Student: The target is a heavy-metal-associated domain-containing protein from a Chloroflexota bacterium, possibly just one domain of it.

Its sequence is: MATEITLEVPAVHCDSCVKTITRTLQALPTVVIADADPLTKLVRLEFEESAVSIGDIREALDEVGFSAED

The starting binder is a nanobody, numbered sequentially along its chain: DVQLVESGGGLVQAGGSLRVSCAASGRTSSIYTHGWFRQAPGKEREFVAAINSVYDRTYYADSVKGRFTISRDSAKNTVYLQMNSLKPEDTAVYYCAASDISLLSYYDRPSMYDYWGQGTQVTVSS

In silico complex, binder last:
Amino acid sequence: MATEITLEVPAVHCDSCVKTITRTLQALPTVVIADADPLTKLVRLEFEESAVSIGDIREALDEVGFSAED
Amino acid sequence: DVQLVESGGGLVQAGGSLRVSCAASGRTSSIYTHGWFRQAPGKEREFVAAINSVYDRTYYADSVKGRFTISRDSAKNTVYLQMNSLKPEDTAVYYCAASDISLLSYYDRPSMYDYWGQGTQVTVSS
Repeated sequence: MATEITLEVPAVHCDSCVKTITRTLQALPTVVIADADPLTKLVRLEFEESAVSIGDIREALDEVGFSAED
Repeated sequence: DVQLVESGGGLVQAGGSLRVSCAASGRTSSIYTHGWFRQAPGKEREFVAAINSVYDRTYYADSVKGRFTISRDSAKNTVYLQMNSLKPEDTAVYYCAASDISLLSYYDRPSMYDYWGQGTQVTVSS
């Protein structure tokens, strides 16, 4: 069963940011980016909690400089 | 890397049909989204259609919705654009595009696609 969440990622400001975030997260098991909006700084995604944790997602974003706020 | 080659363009009468193809080669296993764009002389490149291979979802520009159909043959690494009820305003060079990103939004932005073909001319006569 897929979990949908929305993260606030302040560093997102252009299409290049969206591409980096999407490429980074789609490398994780089951993660799919549903939307990433440079204007609102919101990233909406889906994942299977049995395969990947929100912590793994946040860590992957941290590694590429697109940390999500709490 | 990924290379895209379009084919199937040509001259067709208004009201007619035409299918253009986009054959992909190279590291095609990482391609998640394919798109078709077109550019008429003196105009900016515009979105036509896209297909997300992860979810088998298709998207169309309003101007072609109901007339054009995008489809994919994964065994051949080929994407097709079936164009029916063609109008003179559909005249353009049609470009195939591909992205290693699974796009559920922003699929209508050329900047989201990393790989592009050389284009194939479609001319619709009155």

Where is the site?

Tutor: It spans a helix carrying the target's D15, V18, K19, T22, R23 and Q26, and the stretch from V31 to P38, which is mostly strand. The starting nanobody has no reliable modelled position on the target. All structures and binding outcomes here are computed, with no experiment behind them.

Student: How does I101L, in the binder's CDR3, compare with the start?

Tutor: It is predicted to bind better, and becomes the working design. The leucine lies against the target's K19, T22 and R23, where the carbon portions of polar side chains can offer a greasy surface. With no dependable starting pose, we can't say what the isoleucine touches.

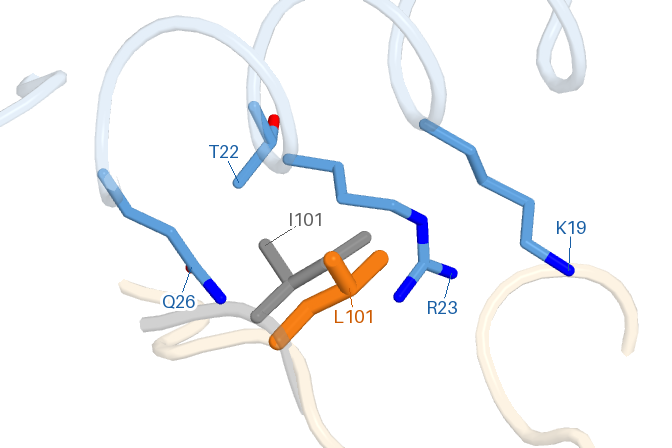
I101L beside the target's K19, T22, R23 and Q26, with the old side chain gray, the new one orange and target residues blue. Only one of the repeated predictions is pictured each time, with dashes for its possible hydrogen bonds; only those that persist from model to model count as bonds in the text.

Student: Is Y106K, also in CDR3, bad news for binding?

Tutor: No, predicted binding rises sharply, and the swap stays. Tyrosine rests on the target's V18 and P38 and hydrogen-bonds to the backbone of A36. Lysine gives up that packing, keeps a bond to A36 and adds a salt bridge with D35. Pairing with this acid appears to be worth more than the ring's contacts.

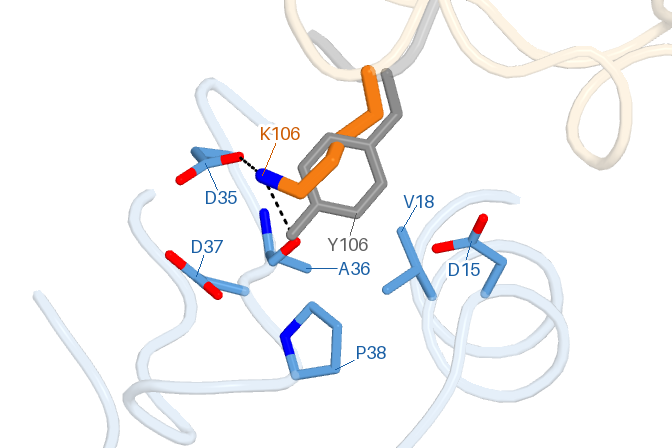
Y106K with the target's D15, V18 and D35 through P38.

Student: What's the likely effect of V54R, in CDR2?

Tutor: A predicted gain, so it joins I101L and Y106K in the working design. Valine has no lasting contact, and arginine only grazes the target's Q26. But new contacts appear in CDR3: the binder's D100 settles against R23, S102 hydrogen-bonds to Q26, and L103 meets I33. The benefit may be indirect, through how that loop sits.

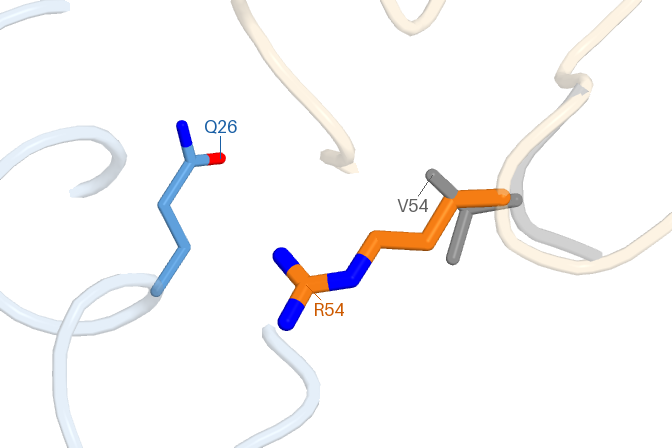
V54R near the target's Q26.

Student: How does S111Y, in CDR3, measure up against the working design?

Tutor: It is predicted to bind less well, so serine stays. Serine touches the target's D15 and hydrogen-bonds to it, while its backbone bonds to K19. Tyrosine keeps the backbone bond and leans on both residues, but loses the bond to D15. Its hydroxyl is presumably too far out to replace serine's.

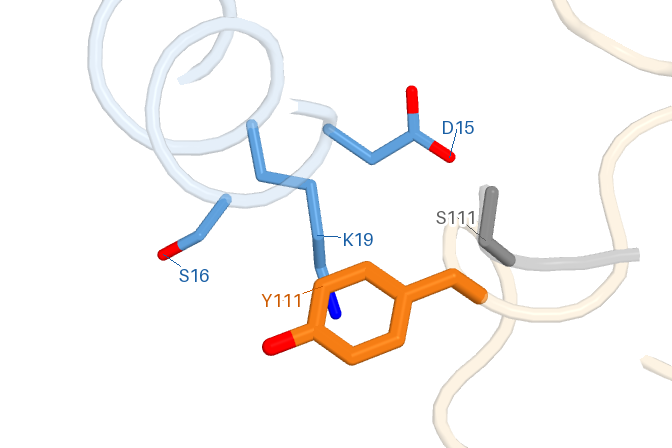
S111Y with the target's D15, S16 and K19.

Student: Does L103F, in the same loop, hurt binding?

Tutor: Yes, badly, according to the prediction. Leucine nestles against the target's I33 and D35, whereas phenylalanine finds no stable contact. The binder also loses D100's packing against R23, S102's bond to Q26 and L104's contact with V32. Both side chains are hydrophobic, so the rigid ring's shape is the likely problem.

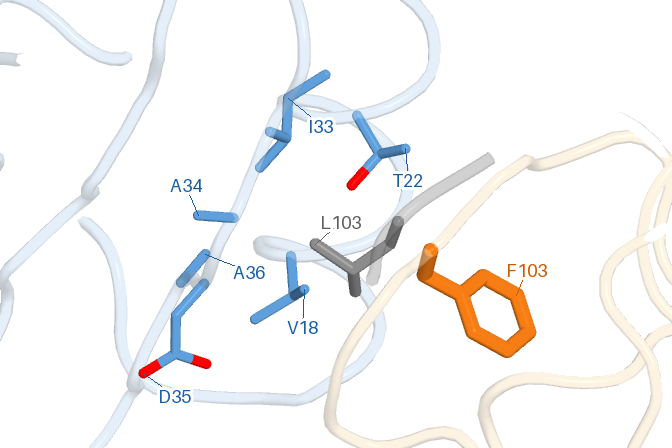
L103F with the target's V18, T22 and I33 through A36.

Student: What should we expect from Y32N, in CDR1?

Tutor: A large predicted loss. The binder's tyrosine lies against the target's Q26, which asparagine hardly reaches. In CDR3, L103 picks up T22 and R109 picks up packing against D15, but S102's bond to Q26, S105's bond to A34 and K106's salt bridge with D35 disappear. The ring may help hold that loop in place.

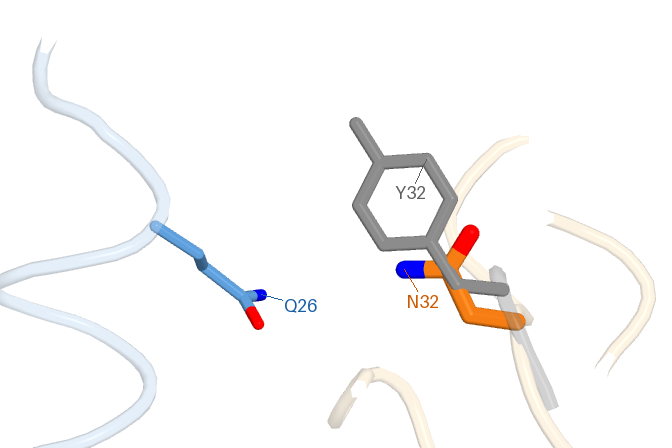
Y32N beside the target's Q26.

Student: How does M112Y, in CDR3, compare?

Tutor: It is expected to fall far short of the working design. Methionine fits against the target's D15, V18 and K19, while tyrosine merely brushes K19. The binder's S111 loses its packing against D15 too, although Y55 gains a bond to the backbone of V31. A flexible chain seems to follow this helix surface better than a ring.

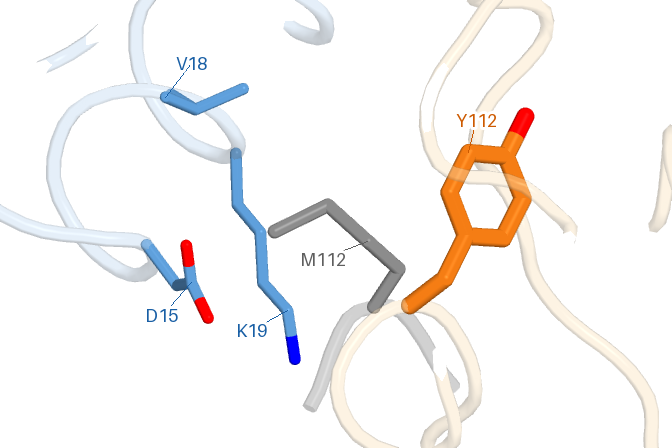
M112Y with the target's D15, V18 and K19.

Student: Is Y32R a setback?

Tutor: Yes, predicted binding suffers heavily. Arginine lies against the target's Q26 just as tyrosine does, yet the binder's D100 stops packing against R23, S102 loses its bond to Q26, and L103 leaves I33. Reaching Q26 is apparently not enough, and tyrosine's broad ring may be what supports the surrounding contacts.

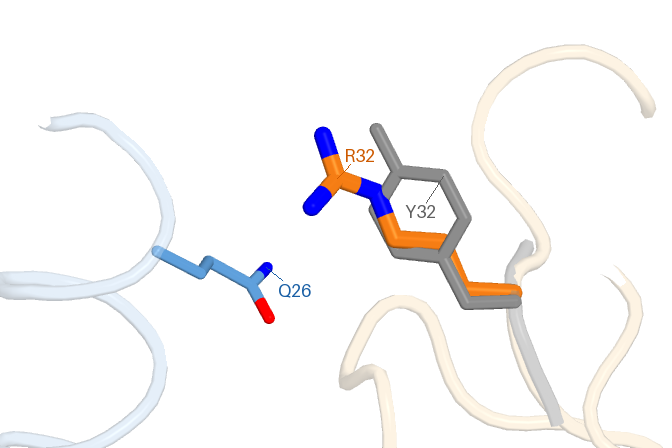
Y32R beside the target's Q26.

Student: What's the likely effect of L104S, in CDR3?

Tutor: A steep drop in computed binding. Leucine covers the target's V32 and A34, and its backbone hydrogen-bonds to that of I33, as neighbouring strands do. Serine only skims these residues and loses the bond. The same D100, S102 and L103 contacts go as well. A small polar group probably leaves this hydrophobic patch uncovered and the backbone less firmly seated.

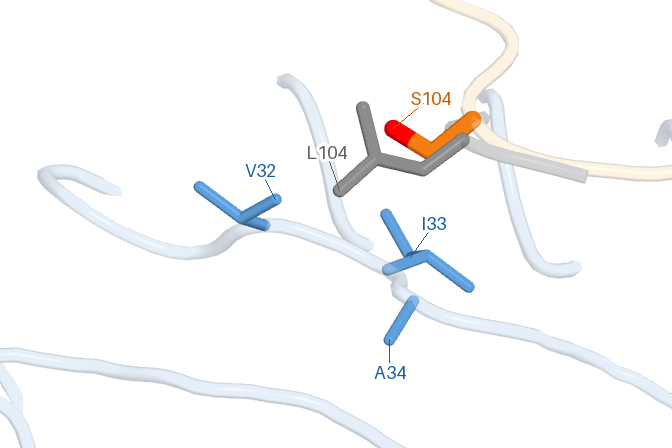
L104S with the target's V32, I33 and A34.

Student: How does R54L fare against the working design?

Tutor: It is predicted to bind more weakly. Arginine's faint touch on the target's Q26 vanishes, along with the D100, S102 and L103 contacts that arrive with V54R. Leucine thus resembles the original valine, hydrophobic and out of contact. That supports an indirect role for arginine, though it doesn't separate length from charge.

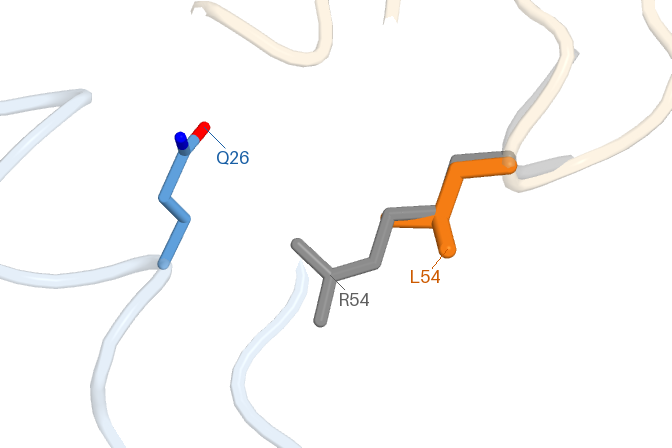
R54L near the target's Q26.

Student: Does binding suffer with Y32G?

Tutor: Yes, the predicted loss is severe. Without a side chain, position 32 no longer holds any contact with the target's Q26. The binder's D100 also loses its packing and salt bridge with R23, and its backbone bond to Q26. With asparagine, arginine and glycine all disturbing CDR3, tyrosine looks like a brace for that loop.

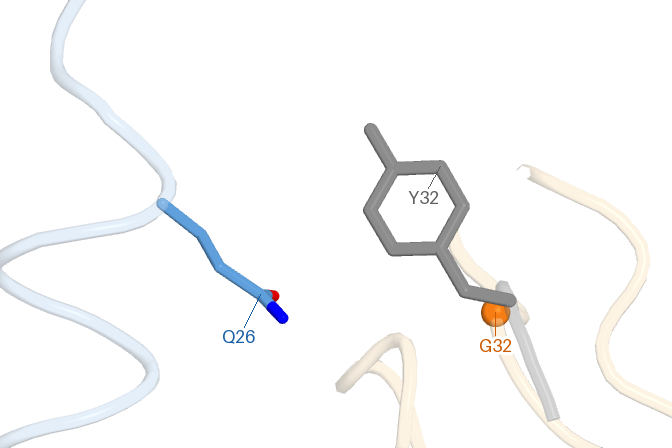
Y32G beside the target's Q26.

Student: What is M112H likely to do?

Tutor: It is expected to reduce binding. Of methionine's partners on the target, histidine keeps V18 but loses D15 and K19. As with tyrosine here, the binder's S111 loses packing against D15 while Y55 gains a bond to V31. The smaller ring costs less, perhaps because it still meets V18, but neither reproduces methionine's fit.

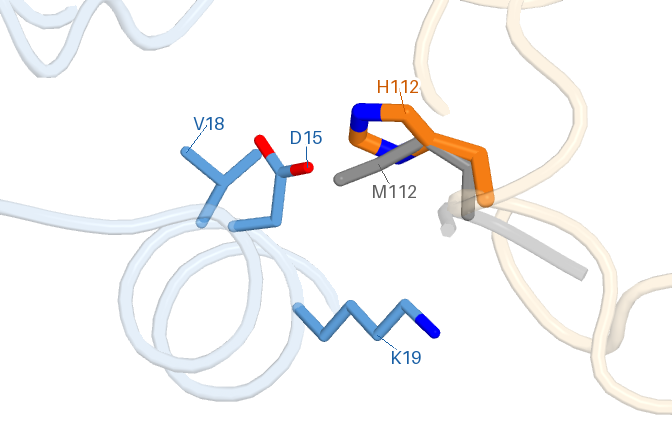
M112H with the target's D15, V18 and K19.

Student: How does S105D, in CDR3, stack up?

Tutor: Its modelled binding is far worse than the working design's. Serine touches the target's D35 and hydrogen-bonds both to it and to the backbone of A34. Aspartate still touches D35, but loses those bonds and puts two negative charges together, which should repel. The binder's K106 gains contact with V18, while the D100, S102 and L103 contacts seen with V54R drop away.

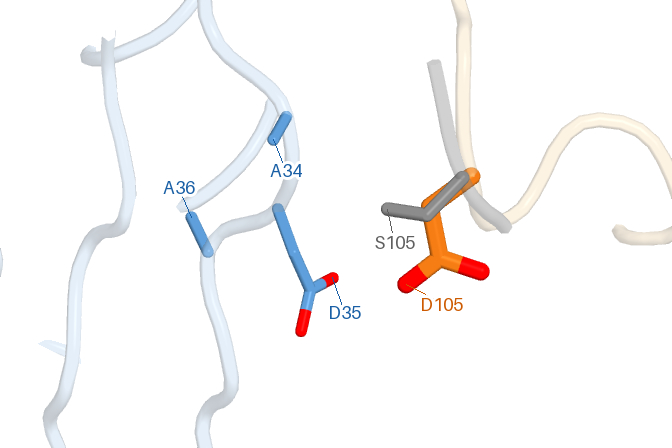
S105D with the target's A34, D35 and A36.

Student: And is S105K bad news?

Tutor: Yes, predicted binding falls, though less than with aspartate. Lysine touches the target's D35 without forming a salt bridge, and serine's hydrogen bonds are gone, as are those same D100, S102 and L103 contacts. An opposite charge nearby doesn't guarantee a pairing. This position seems to need a short hydrogen-bond donor.

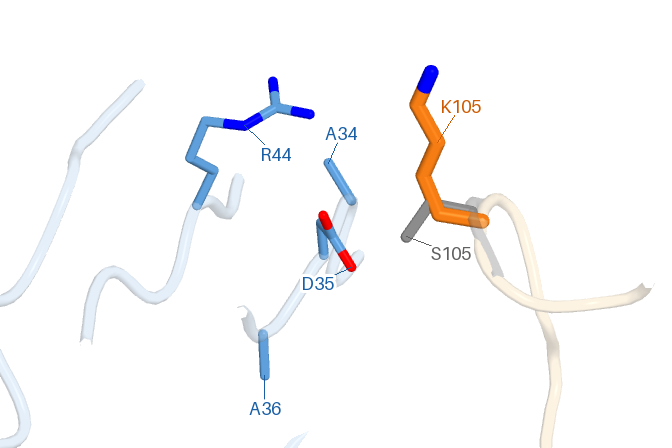
S105K with the target's A34, D35, A36 and R44.

Student: What's the likely effect of L104I?

Tutor: A predicted loss. Isoleucine keeps the target's A34 but loses V32 and the backbone bond to I33, and that group of D100, S102 and L103 contacts slips again. Staying hydrophobic seems to soften the blow compared with serine, but branching close to the backbone may fit this strand poorly.

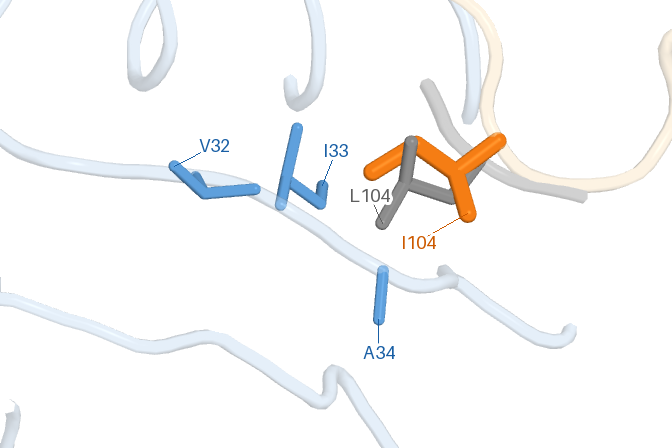
L104I with the target's V32, I33 and A34.

Student: How does S111T compare with the working design?

Tutor: It is expected to bind about equally, and serine stays. Threonine preserves the packing and hydrogen bond with the target's D15, plus the backbone bond to K19. It holds a hydroxyl at the same distance from the backbone as serine does, and its extra methyl appears to be tolerated.

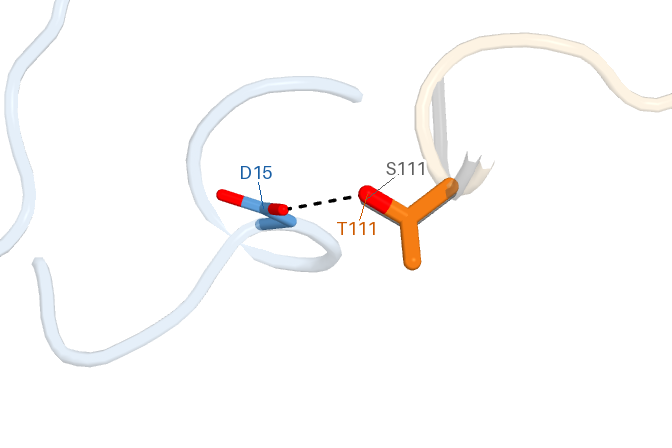
S111T beside the target's D15.

Student: Does L101I set binding back?

Tutor: Yes, it is predicted to weaken. Restoring the original isoleucine keeps contact with the target's K19, T22 and R23, but the neighbouring binder residue S102 loses its hydrogen bond to Q26. The two side chains differ only in branching, so a subtle shift in the loop may be responsible.

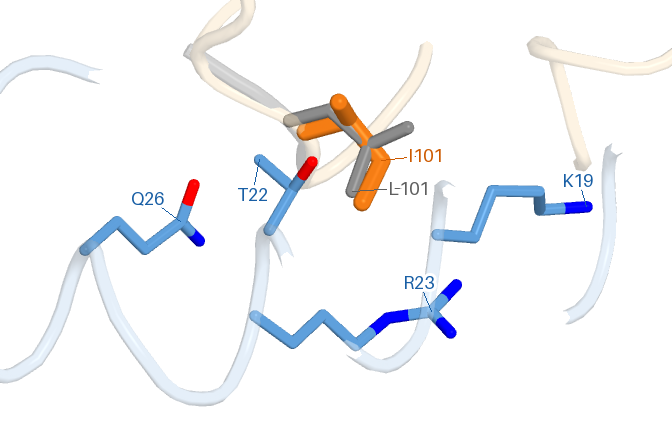
L101I with the target's K19, T22, R23 and Q26.

Student: What should we expect from L101Y?

Tutor: A major loss in modelled binding. Tyrosine meets the same target residues as leucine, and the binder's Y55 gains a bond to the backbone of V31, but D114 loses its salt bridge with R23. The bulky ring may disturb that pairing, although the contacts don't fully explain so large a drop.

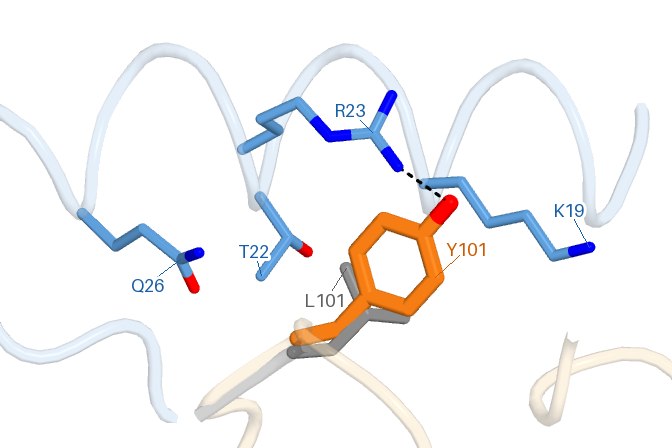
L101Y with the target's K19, T22, R23 and Q26.

Student: How does S111K fare?

Tutor: It is predicted to underperform the working design. Lysine still touches the target's D15 and keeps the backbone bond to K19, but it loses serine's hydrogen bond to D15 and forms no salt bridge in return. The D100, S102 and L103 contacts seen with V54R also go. Taken with tyrosine and threonine, this points to a short, hydroxyl-bearing side chain.

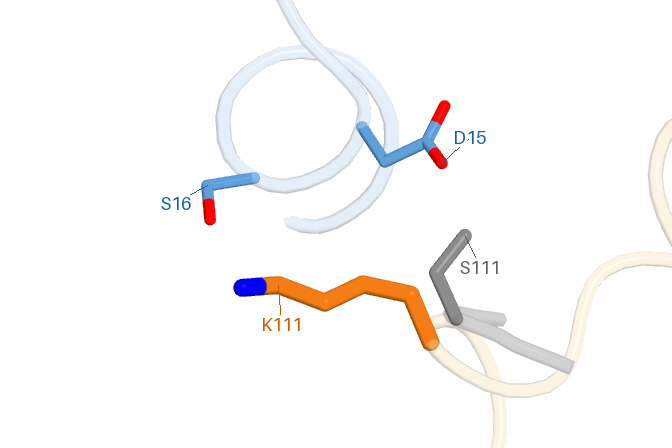
S111K with the target's D15 and S16.

Student: Which design comes out best overall?

Tutor: The one carrying I101L, Y106K and V54R. It has a confidently modelled interface and is predicted to bind far better than the start.

Its sequence is: DVQLVESGGGLVQAGGSLRVSCAASGRTSSIYTHGWFRQAPGKEREFVAAINSRYDRTYYADSVKGRFTISRDSAKNTVYLQMNSLKPEDTAVYYCAASDLSLLSKYDRPSMYDYWGQGTQVTVSS

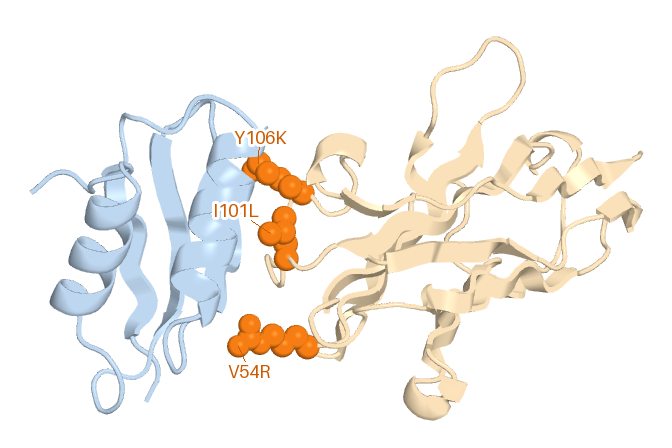
The whole final complex, with the target pale blue, the binder pale orange and side chains that differ from the start as orange spheres.

Student: So what does this target want from a binder?

Tutor: The predictions favor a CDR3 that spans both helix and strand. Against the helix, they prefer leucine at binder position 101, flexible methionine at 112, and serine or threonine at 111 to bond with the target's D15. Along the strand, they prefer leucines at 103 and 104, serine at 105 to bond with A34 and D35, and lysine at 106 to pair with D35.

Other modelled salt bridges join the binder's D100 to R23, R109 to D15, and D114 to K19 and R23, though no swap tests those positions directly. Outside CDR3, the predictions favor the binder's Y32 and R54 near the target's Q26, apparently as support for the loop.

They argue against rings at 101, 103, 111 and 112, isoleucine at 101 or 104, a small polar residue at 104, and lysine at 105 or 111. An acid at 105, beside the target's D35, is especially costly in the models, as is giving up the tyrosine at 32.